# Antibody Fv changes against a Bacteroidota cupin

A phenylalanine on a loop, just ahead of a short helix, marks this site on the target, a cupin from Bacteroidota. Every structure and effect here comes from computational modelling of the interface, not from measurement.

Target: MEAKTVGIEQIKVQDDGTFPNSRFPALLYKDVLDIPVLFKAAHVKNQFEKNGWSNSWDAGIFEYHHYHSVTHEVLGVYKGQTTLQLGGPNGQKVFIEKADVLVIPAGVAHKNLGDESGVSVVGAYFGGRDYDMNYGRPGERPATDENIKKVPVPANDPVYGRDKGLFKIWK

Starting Fv: VH: EVQLVESGGGLVQPGGSLRLSCAASGFPISDSDMTWVRQAPGKGLEWVSYIFRKSGTKYYADSVKGRFTISRDNSKNTLYLQMNSLRAEDTAVYYCARLSLDDDDDDFVVWGQGTLVTVSS VL: DIQMTQSPSSLSASVGDRVTITCQASQDIFDFLNWYQQKPGKAPKLLIYDASDLQTGVPSRFSGSGSGTDFTFTISSLQPEDIATYYCQQDYDDVGTFGQGTKVEIK

Computed backbone of the complex, before any changes:
Amino acid sequence: MEAKTVGIEQIKVQDDGTFPNSRFPALLYKDVLDIPVLFKAAHVKNQFEKNGWSNSWDAGIFEYHHYHSVTHEVLGVYKGQTTLQLGGPNGQKVFIEKADVLVIPAGVAHKNLGDESGVSVVGAYFGGRDYDMNYGRPGERPATDENIKKVPVPANDPVYGRDKGLFKIWK
Amino acid sequence: EVQLVESGGGLVQPGGSLRLSCAASGFPISDSDMTWVRQAPGKGLEWVSYIFRKSGTKYYADSVKGRFTISRDNSKNTLYLQMNSLRAEDTAVYYCARLSLDDDDDDFVVWGQGTLVTVSS
Amino acid sequence: DIQMTQSPSSLSASVGDRVTITCQASQDIFDFLNWYQQKPGKAPKLLIYDASDLQTGVPSRFSGSGSGTDFTFTISSLQPEDIATYYCQQDYDDVGTFGQGTKVEIK
């Protein structure tokens, strides 16, 4: 029997003039993490690190629009739930909860529409890359656009590793 | 009724091996996270090993890594701790425990009675 | 490795007293801290998880607070059945370090 069927939801958000967003969709994996009773954050970090997503952190999610131009980001939810707005003020709303994973391509703006402390996540970056912070301010572009173009497609999917998920979608 | 009963403790020489058993009743062992915690005589608690309910992912304390193996047999509803290359500092009462934590429901930990392992010449 | 230091190692108090136990981590562990009660000759019992969340069925006289490196466990009005050794445990990493314990006795 297959493990629990995993639908990878693709969330496309277009450049809105302020936020560049990405030609790649954000990827939502519903209920794909096995969250233990103890060691919740450490387990999620270990899961992502096995697949080459590191330089990790654990916290809530910022309540303002922001994007990273130099790296892709993965979020793994180990506690709570929230709705995110992806792609800027006119973007798409996405509900995430415990055991969900969200892969955010470089350039895609994201904002927590709930309380920052209402959700607990591990965040990680492909290849352990550093990140920048961009807020949709004048002067960020076109430099951030050039950065986004240069971020490679990751060698491993943060959940499924080498041959599943991300590679079939991010061409 | 949820119960855990440990067995397999005893006296063993340094370098020896023991296998501890934790027989579970009242729930399928595969539905809960399971752990081993030990307590040396007159000392505090020390976490030993953890097995995740569905995936069977295993974690070990550094002090036992490479020497101890946690496992379960779902058909016998039993958790095991295989202890190899035993040392005097492994002398302790070993408890198994079921960890059940639900975001909106009762959280509770069910412990066994413990089984004593004594490692001495 | 994350080290956990409890204070005091033991205390005596009268029924009805407020009892406070502290636990200090060697690095930031955010709110990844649990408190256990162990009565003599018995297995431990989880009282508090995530620093301040009371396990269901645990009396409201027990509470926890703190974050980062400094944590406090409080019994607001000590009862005779609270004679036990109390342990903190961090679960921020995959090592799960316990403090050395605090023995609570009635005068």

Numbering is sequential along each chain, without an antibody scheme. Residues given no chain name belong to the target.

Initially, that phenylalanine, F39, lies against heavy-chain W47 and Y50 and light-chain D91. The heavy chain also covers target D34 to L38 and H43, while the light chain reaches target D58, Y78 and K79. Each variant is built on and compared with the template, the best design so far.

## Heavy-chain D103S and light-chain F30W

These changes are predicted to compromise affinity. Heavy-chain position 103 has no stable target contact either way, and the light-chain tryptophan only grazes D58, as the phenylalanine does. The contacts do not explain the loss.

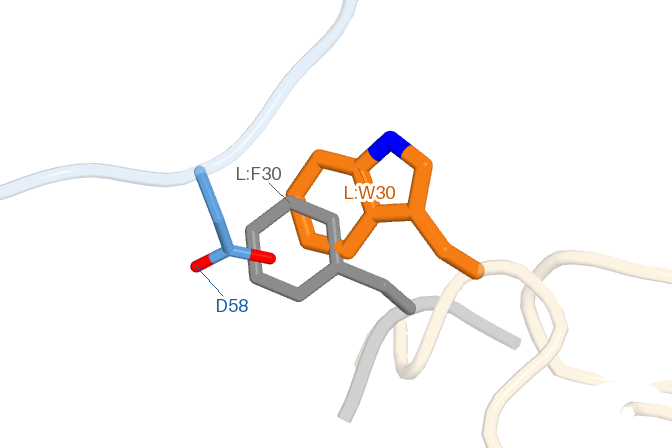
Light-chain F30W beside target D58, with the old side chain gray, the new one orange and target residues blue. Here and below, any dashes link polar atoms that lie close in one sampled model; a bond that most other predictions lack is treated as absent in the text.

## Heavy-chain S55Q and Y59H

The binder bearing this pair underperforms the template in the model. Glutamine gives up a faint contact with D34, and histidine trades the tyrosine's hydrogen bond to H43 for a brush with N46. Heavy-chain Y50 and R53 also lose hydrogen bonds to the target backbone, suggesting that CDR-H2 loosens more widely.

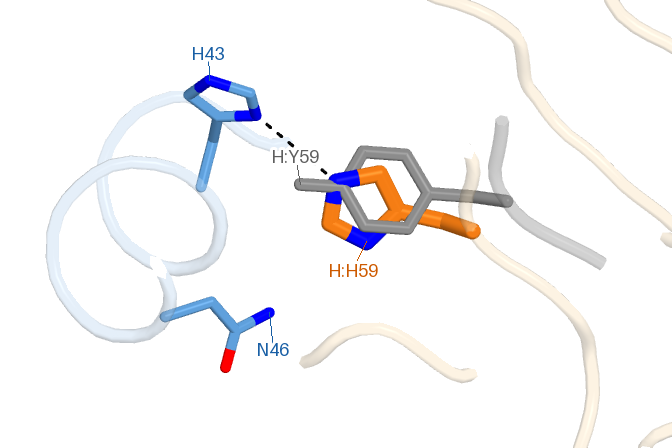
Heavy-chain Y59H with target H43 and N46.

## Heavy-chain Y59Q and light-chain D93T

According to the prediction, this variant binds about as well as the template. Glutamine only skims F39, H43 and N46, and light-chain position 93 stays marginal. The tyrosine's hydrogen bond to H43 therefore looks dispensable here. The template is unchanged.

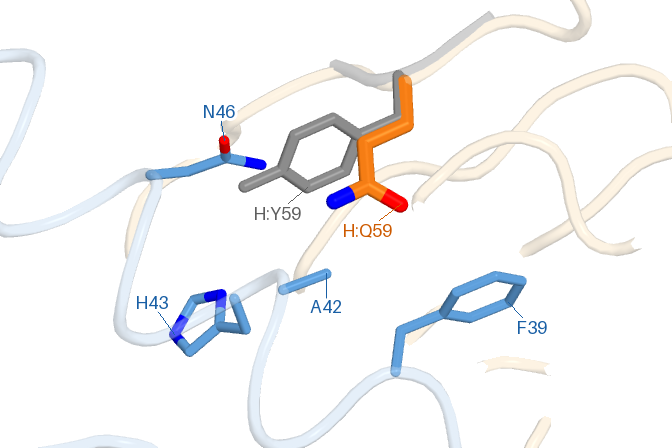
Heavy-chain Y59Q with target F39, H43 and N46, the old binder overlaid on the new pose.

## Heavy-chain D33E and L101S

These changes seem to do nothing to predicted binding. Glutamate rests against P36 instead of bonding to the V37 backbone, and serine loses the leucine's packing against V37. Heavy-chain Y50 drops its bonds to the target backbone, but new contacts between heavy-chain K54 and target D34 may compensate. Neither change is kept.

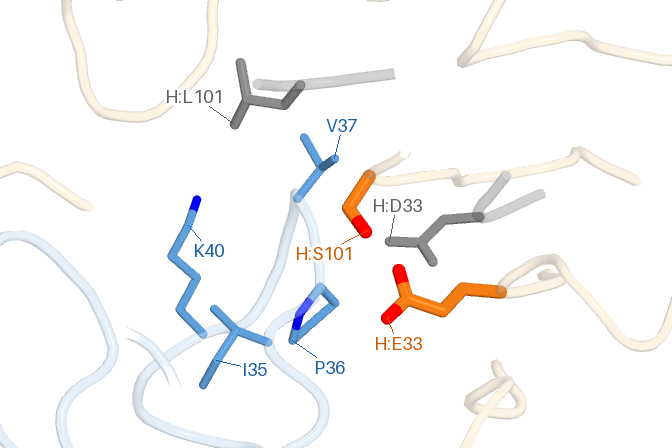
Heavy-chain D33E and L101S with target I35, P36 and V37.

## Heavy-chain Y59S and light-chain D91R

With the template as the baseline, this pair sharply lowers predicted affinity. The original tyrosine bonds to H43 and the aspartate to the F39 backbone, but the variant cannot be placed reliably, so its contacts are unknown. A long, positive arginine may fit poorly near K40, though its effect is not isolated.

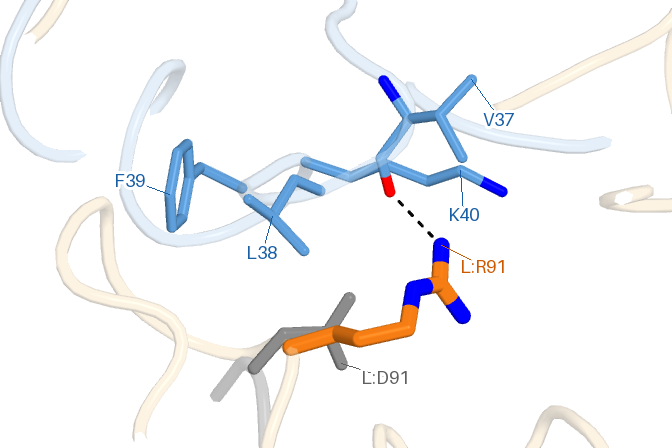
Light-chain D91R with target L38, F39 and K40.

## Light-chain F30R and D94L

These changes greatly boost predicted affinity. Where phenylalanine hardly reaches D58, arginine forms a salt bridge with it and hydrogen-bonds to its backbone and to Y78. Leucine replaces a loosely engaged carboxylate and settles against nonpolar F39 and A42. Both look like better chemical matches, but the pose also shifts, so credit cannot be divided. This variant becomes the template.

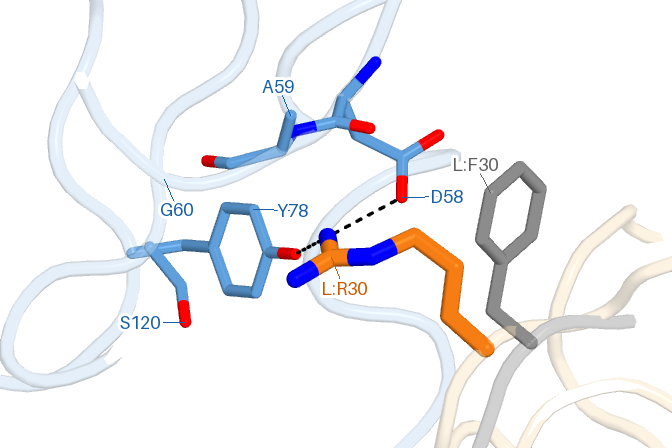
Light-chain F30R with target D58, A59 and Y78.

## Light-chain D91E and Y92S

The binder bearing these changes falls far below the template in the model. Glutamate preserves the bond to the F39 backbone, while serine loses the tyrosine's bond to D58. The salt bridge from light-chain D50 to target K40 also goes. Accommodating the longer acid, removing the ring, or both may unsettle the interface.

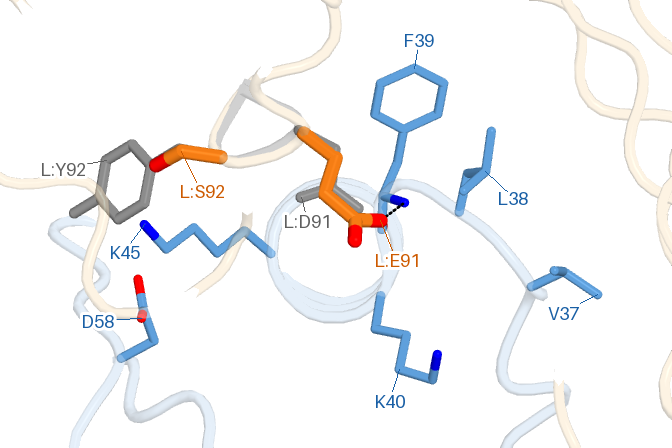
Light-chain D91E and Y92S with target F39, K40 and D58.

## Heavy-chain Y50I and light-chain G96Y

According to the prediction, this variant binds far worse than the template. Isoleucine keeps contact with F39, and the new tyrosine presses against that ring where glycine scarcely meets it. Heavy-chain W47 and light-chain L94 both lose their hold on F39, suggesting that the added bulk displaces existing partners.

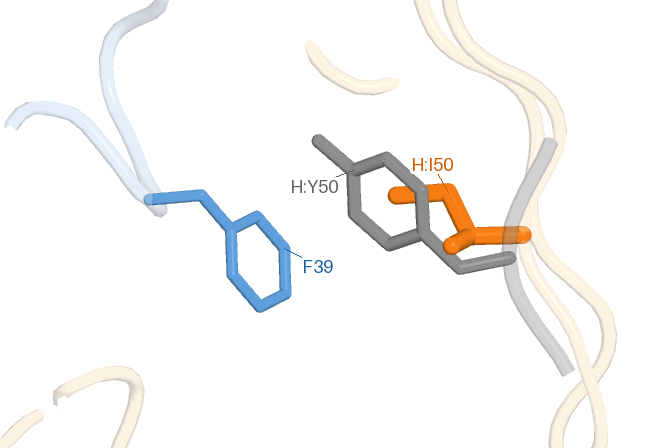
Heavy-chain Y50I with target F39.

## Heavy-chain Y50S and light-chain Y92E

This pair seems to make no difference to modelled binding. Serine leaves F39, and glutamate puts a negative charge near D58 where tyrosine offers a hydrogen bond. Both look unfavorable, but the pose shifts, and new CDR-H2 contacts with D34 and P36 may offset them. The template stays.

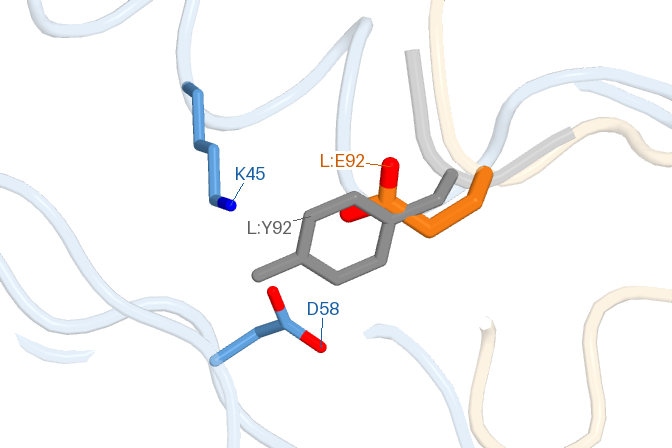
Light-chain Y92E with target K45 and D58.

## Heavy-chain R53K and light-chain F32H

Relative to the template, these changes raise predicted affinity. Lysine loses the arginine's contact with D34. Histidine stays against Y78, as phenylalanine does, and adds hydrogen bonds to D58 and Y78. A polar ring plausibly suits this polar patch, although neither change is tested alone. Both carry forward.

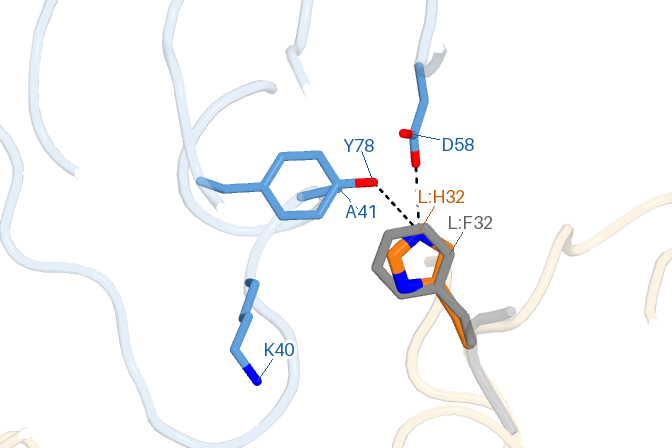
Light-chain F32H with target A41, D58 and Y78.

## Light-chain R30V and H32K

This pair is expected to compromise affinity. Lysine forms a salt bridge with D58 and retains the histidine's Y78 contacts, but valine loses the arginine's hold on D58, A59 and Y78. One positive side chain apparently cannot do the work of arginine and histidine together.

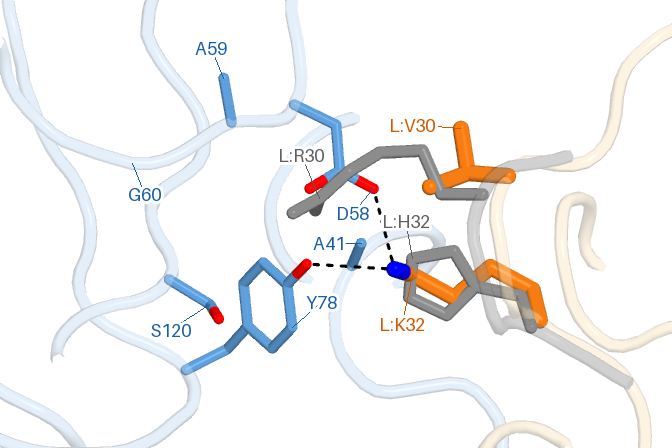
Light-chain R30V and H32K with target D58, A59 and Y78.

## Heavy-chain D106G and light-chain L94Y

The binder bearing these changes performs like the template in the model. Heavy-chain position 106 remains out of steady contact. Tyrosine covers F39 and A42 as leucine does and adds a bond to the H43 backbone, while light-chain R30 loses its bond to Y78. The larger ring appears to fit without net benefit, and neither change is kept.

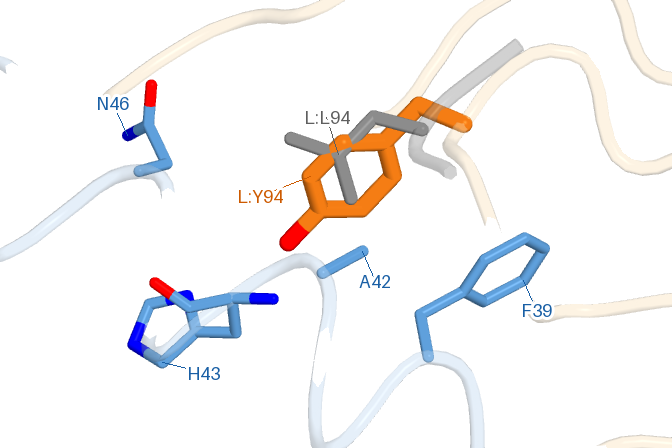
Light-chain L94Y with target F39, A42 and H43.

## Heavy-chain Y50H and light-chain L94H

According to the prediction, this variant binds much like the template. Neither histidine retains the earlier packing against F39, and heavy-chain W47 loses it too. A salt bridge from light-chain D31 to target K79 may compensate in part, but the contacts explain this tolerance poorly. The template stands.

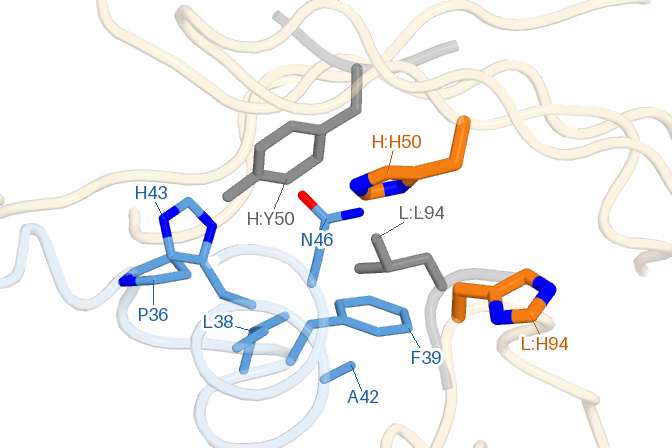
Heavy-chain Y50H and light-chain L94H with target F39 and A42.

## Heavy-chain F52T and F108L

These changes seem to help predicted binding. Threonine exchanges the phenylalanine's packing against P36 and H43 for a hydrogen bond to D34, while leucine gives up only a faint V37 contact. Heavy-chain D33 and Y50 now reach P36, and the former bonds to the V37 backbone, so reduced bulk may let the target loop seat better. Both changes enter the template.

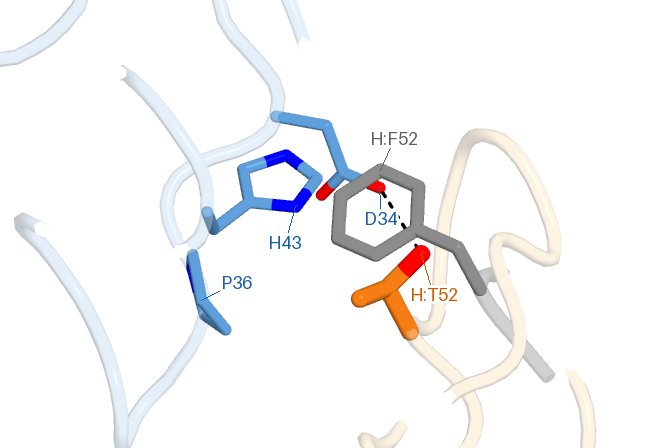
Heavy-chain F52T with target D34, P36 and H43.

## Heavy-chain T57Q and light-chain D91W

Against the template, this pair greatly lowers computed affinity. Glutamine keeps the H43 contact and adds a bond to K50. Tryptophan lies against L38 and F39, bonding to the latter backbone to backbone. However, light-chain H32 loses its bonds to D58 and Y78, and light-chain R30 its packing against D58. The bulky indole may disturb that neighboring network.

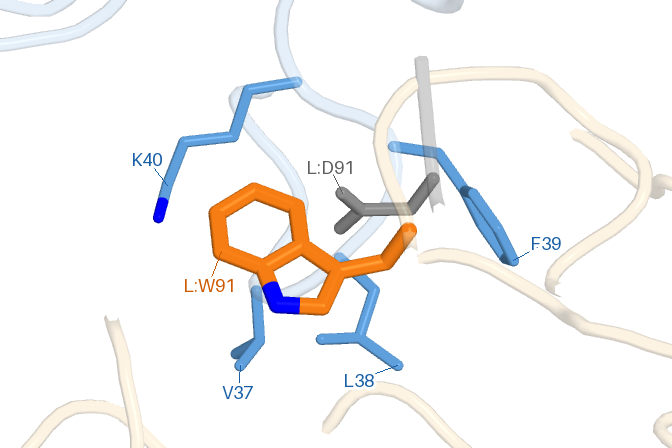
Light-chain D91W with target L38, F39 and K40.

## Heavy-chain T57I and light-chain H32N

These changes compromise modelled affinity. Isoleucine touches H43 as threonine does, but asparagine loses the histidine's hydrogen bonds and only brushes D58 and Y78. Polarity alone seems insufficient there, and reach probably matters too.

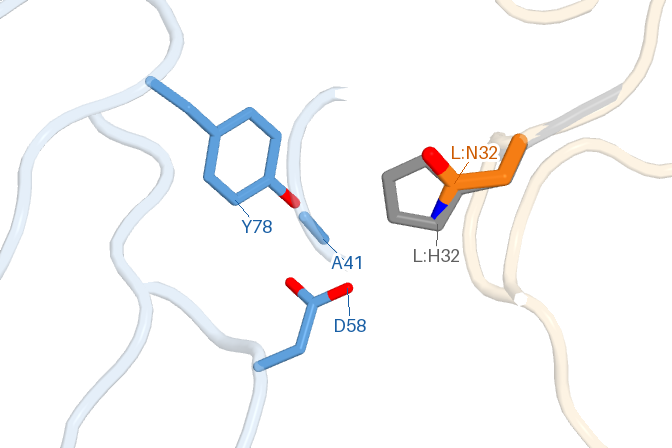
Light-chain H32N with target A41, D58 and Y78.

## Heavy-chain T52I and K54G

The binder bearing this pair is predicted to match the template. Both positions lose their hydrogen bonds to D34, but isoleucine picks up P36 and H43. Nonpolar packing may balance the lost polar contacts. Neither change is adopted.

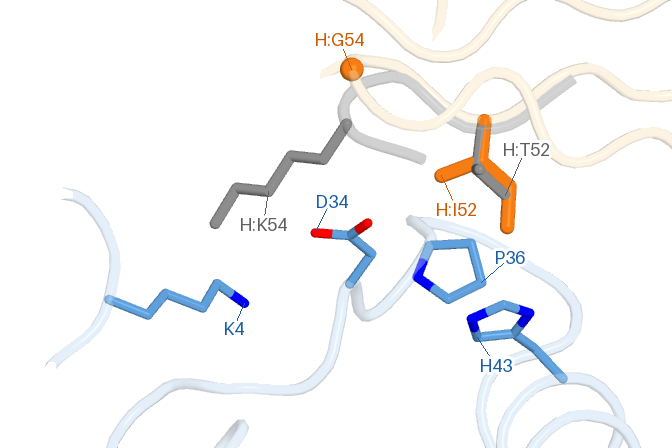
Heavy-chain T52I and K54G with target D34, P36 and H43.

## The final design

The best design combines heavy-chain F52T, R53K and F108L with light-chain F30R, F32H and D94L. It is predicted to bind far better than the starting Fv, with a confidently modelled interface.

Final Fv: VH: EVQLVESGGGLVQPGGSLRLSCAASGFPISDSDMTWVRQAPGKGLEWVSYITKKSGTKYYADSVKGRFTISRDNSKNTLYLQMNSLRAEDTAVYYCARLSLDDDDDDLVVWGQGTLVTVSS VL: DIQMTQSPSSLSASVGDRVTITCQASQDIRDHLNWYQQKPGKAPKLLIYDASDLQTGVPSRFSGSGSGTDFTFTISSLQPEDIATYYCQQDYDLVGTFGQGTKVEIK

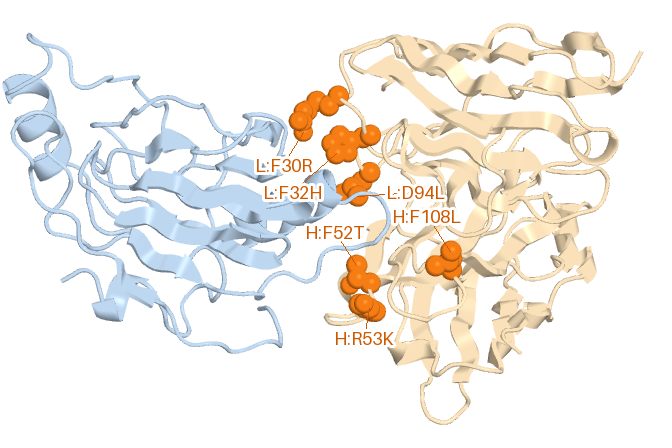
The whole final complex, with the target pale blue, the binder pale orange and side chains that differ from the start as orange spheres.

## What this target wants

At target D58 and Y78, the predictions favor hydrogen-bond donors with enough reach: positively charged light-chain R30 together with the polar ring of light-chain H32. Acidic light-chain D50 and D53 complement the target's lysines, both pairing with K79 and the former also with K40.

Around F39, the favored design has a hydrophobic rim of heavy-chain W47 and Y50 and light-chain L94, though the last two can be replaced in some pairings. Light-chain D91, which bonds to the F39 backbone, is best retained. Variants with arginine, glutamate or tryptophan there all have far worse predicted binding, although each carries a second change.

Along target D34 to V37, the predictions accept threonine or isoleucine at heavy-chain position 52, while heavy-chain L99 and L101 supply nonpolar cover for V37.

The predictions argue against shortening the donors that face D58 and, tentatively, against adding bulk at light-chain G96. Because all changes come in pairs, these preferences for single positions remain inferences.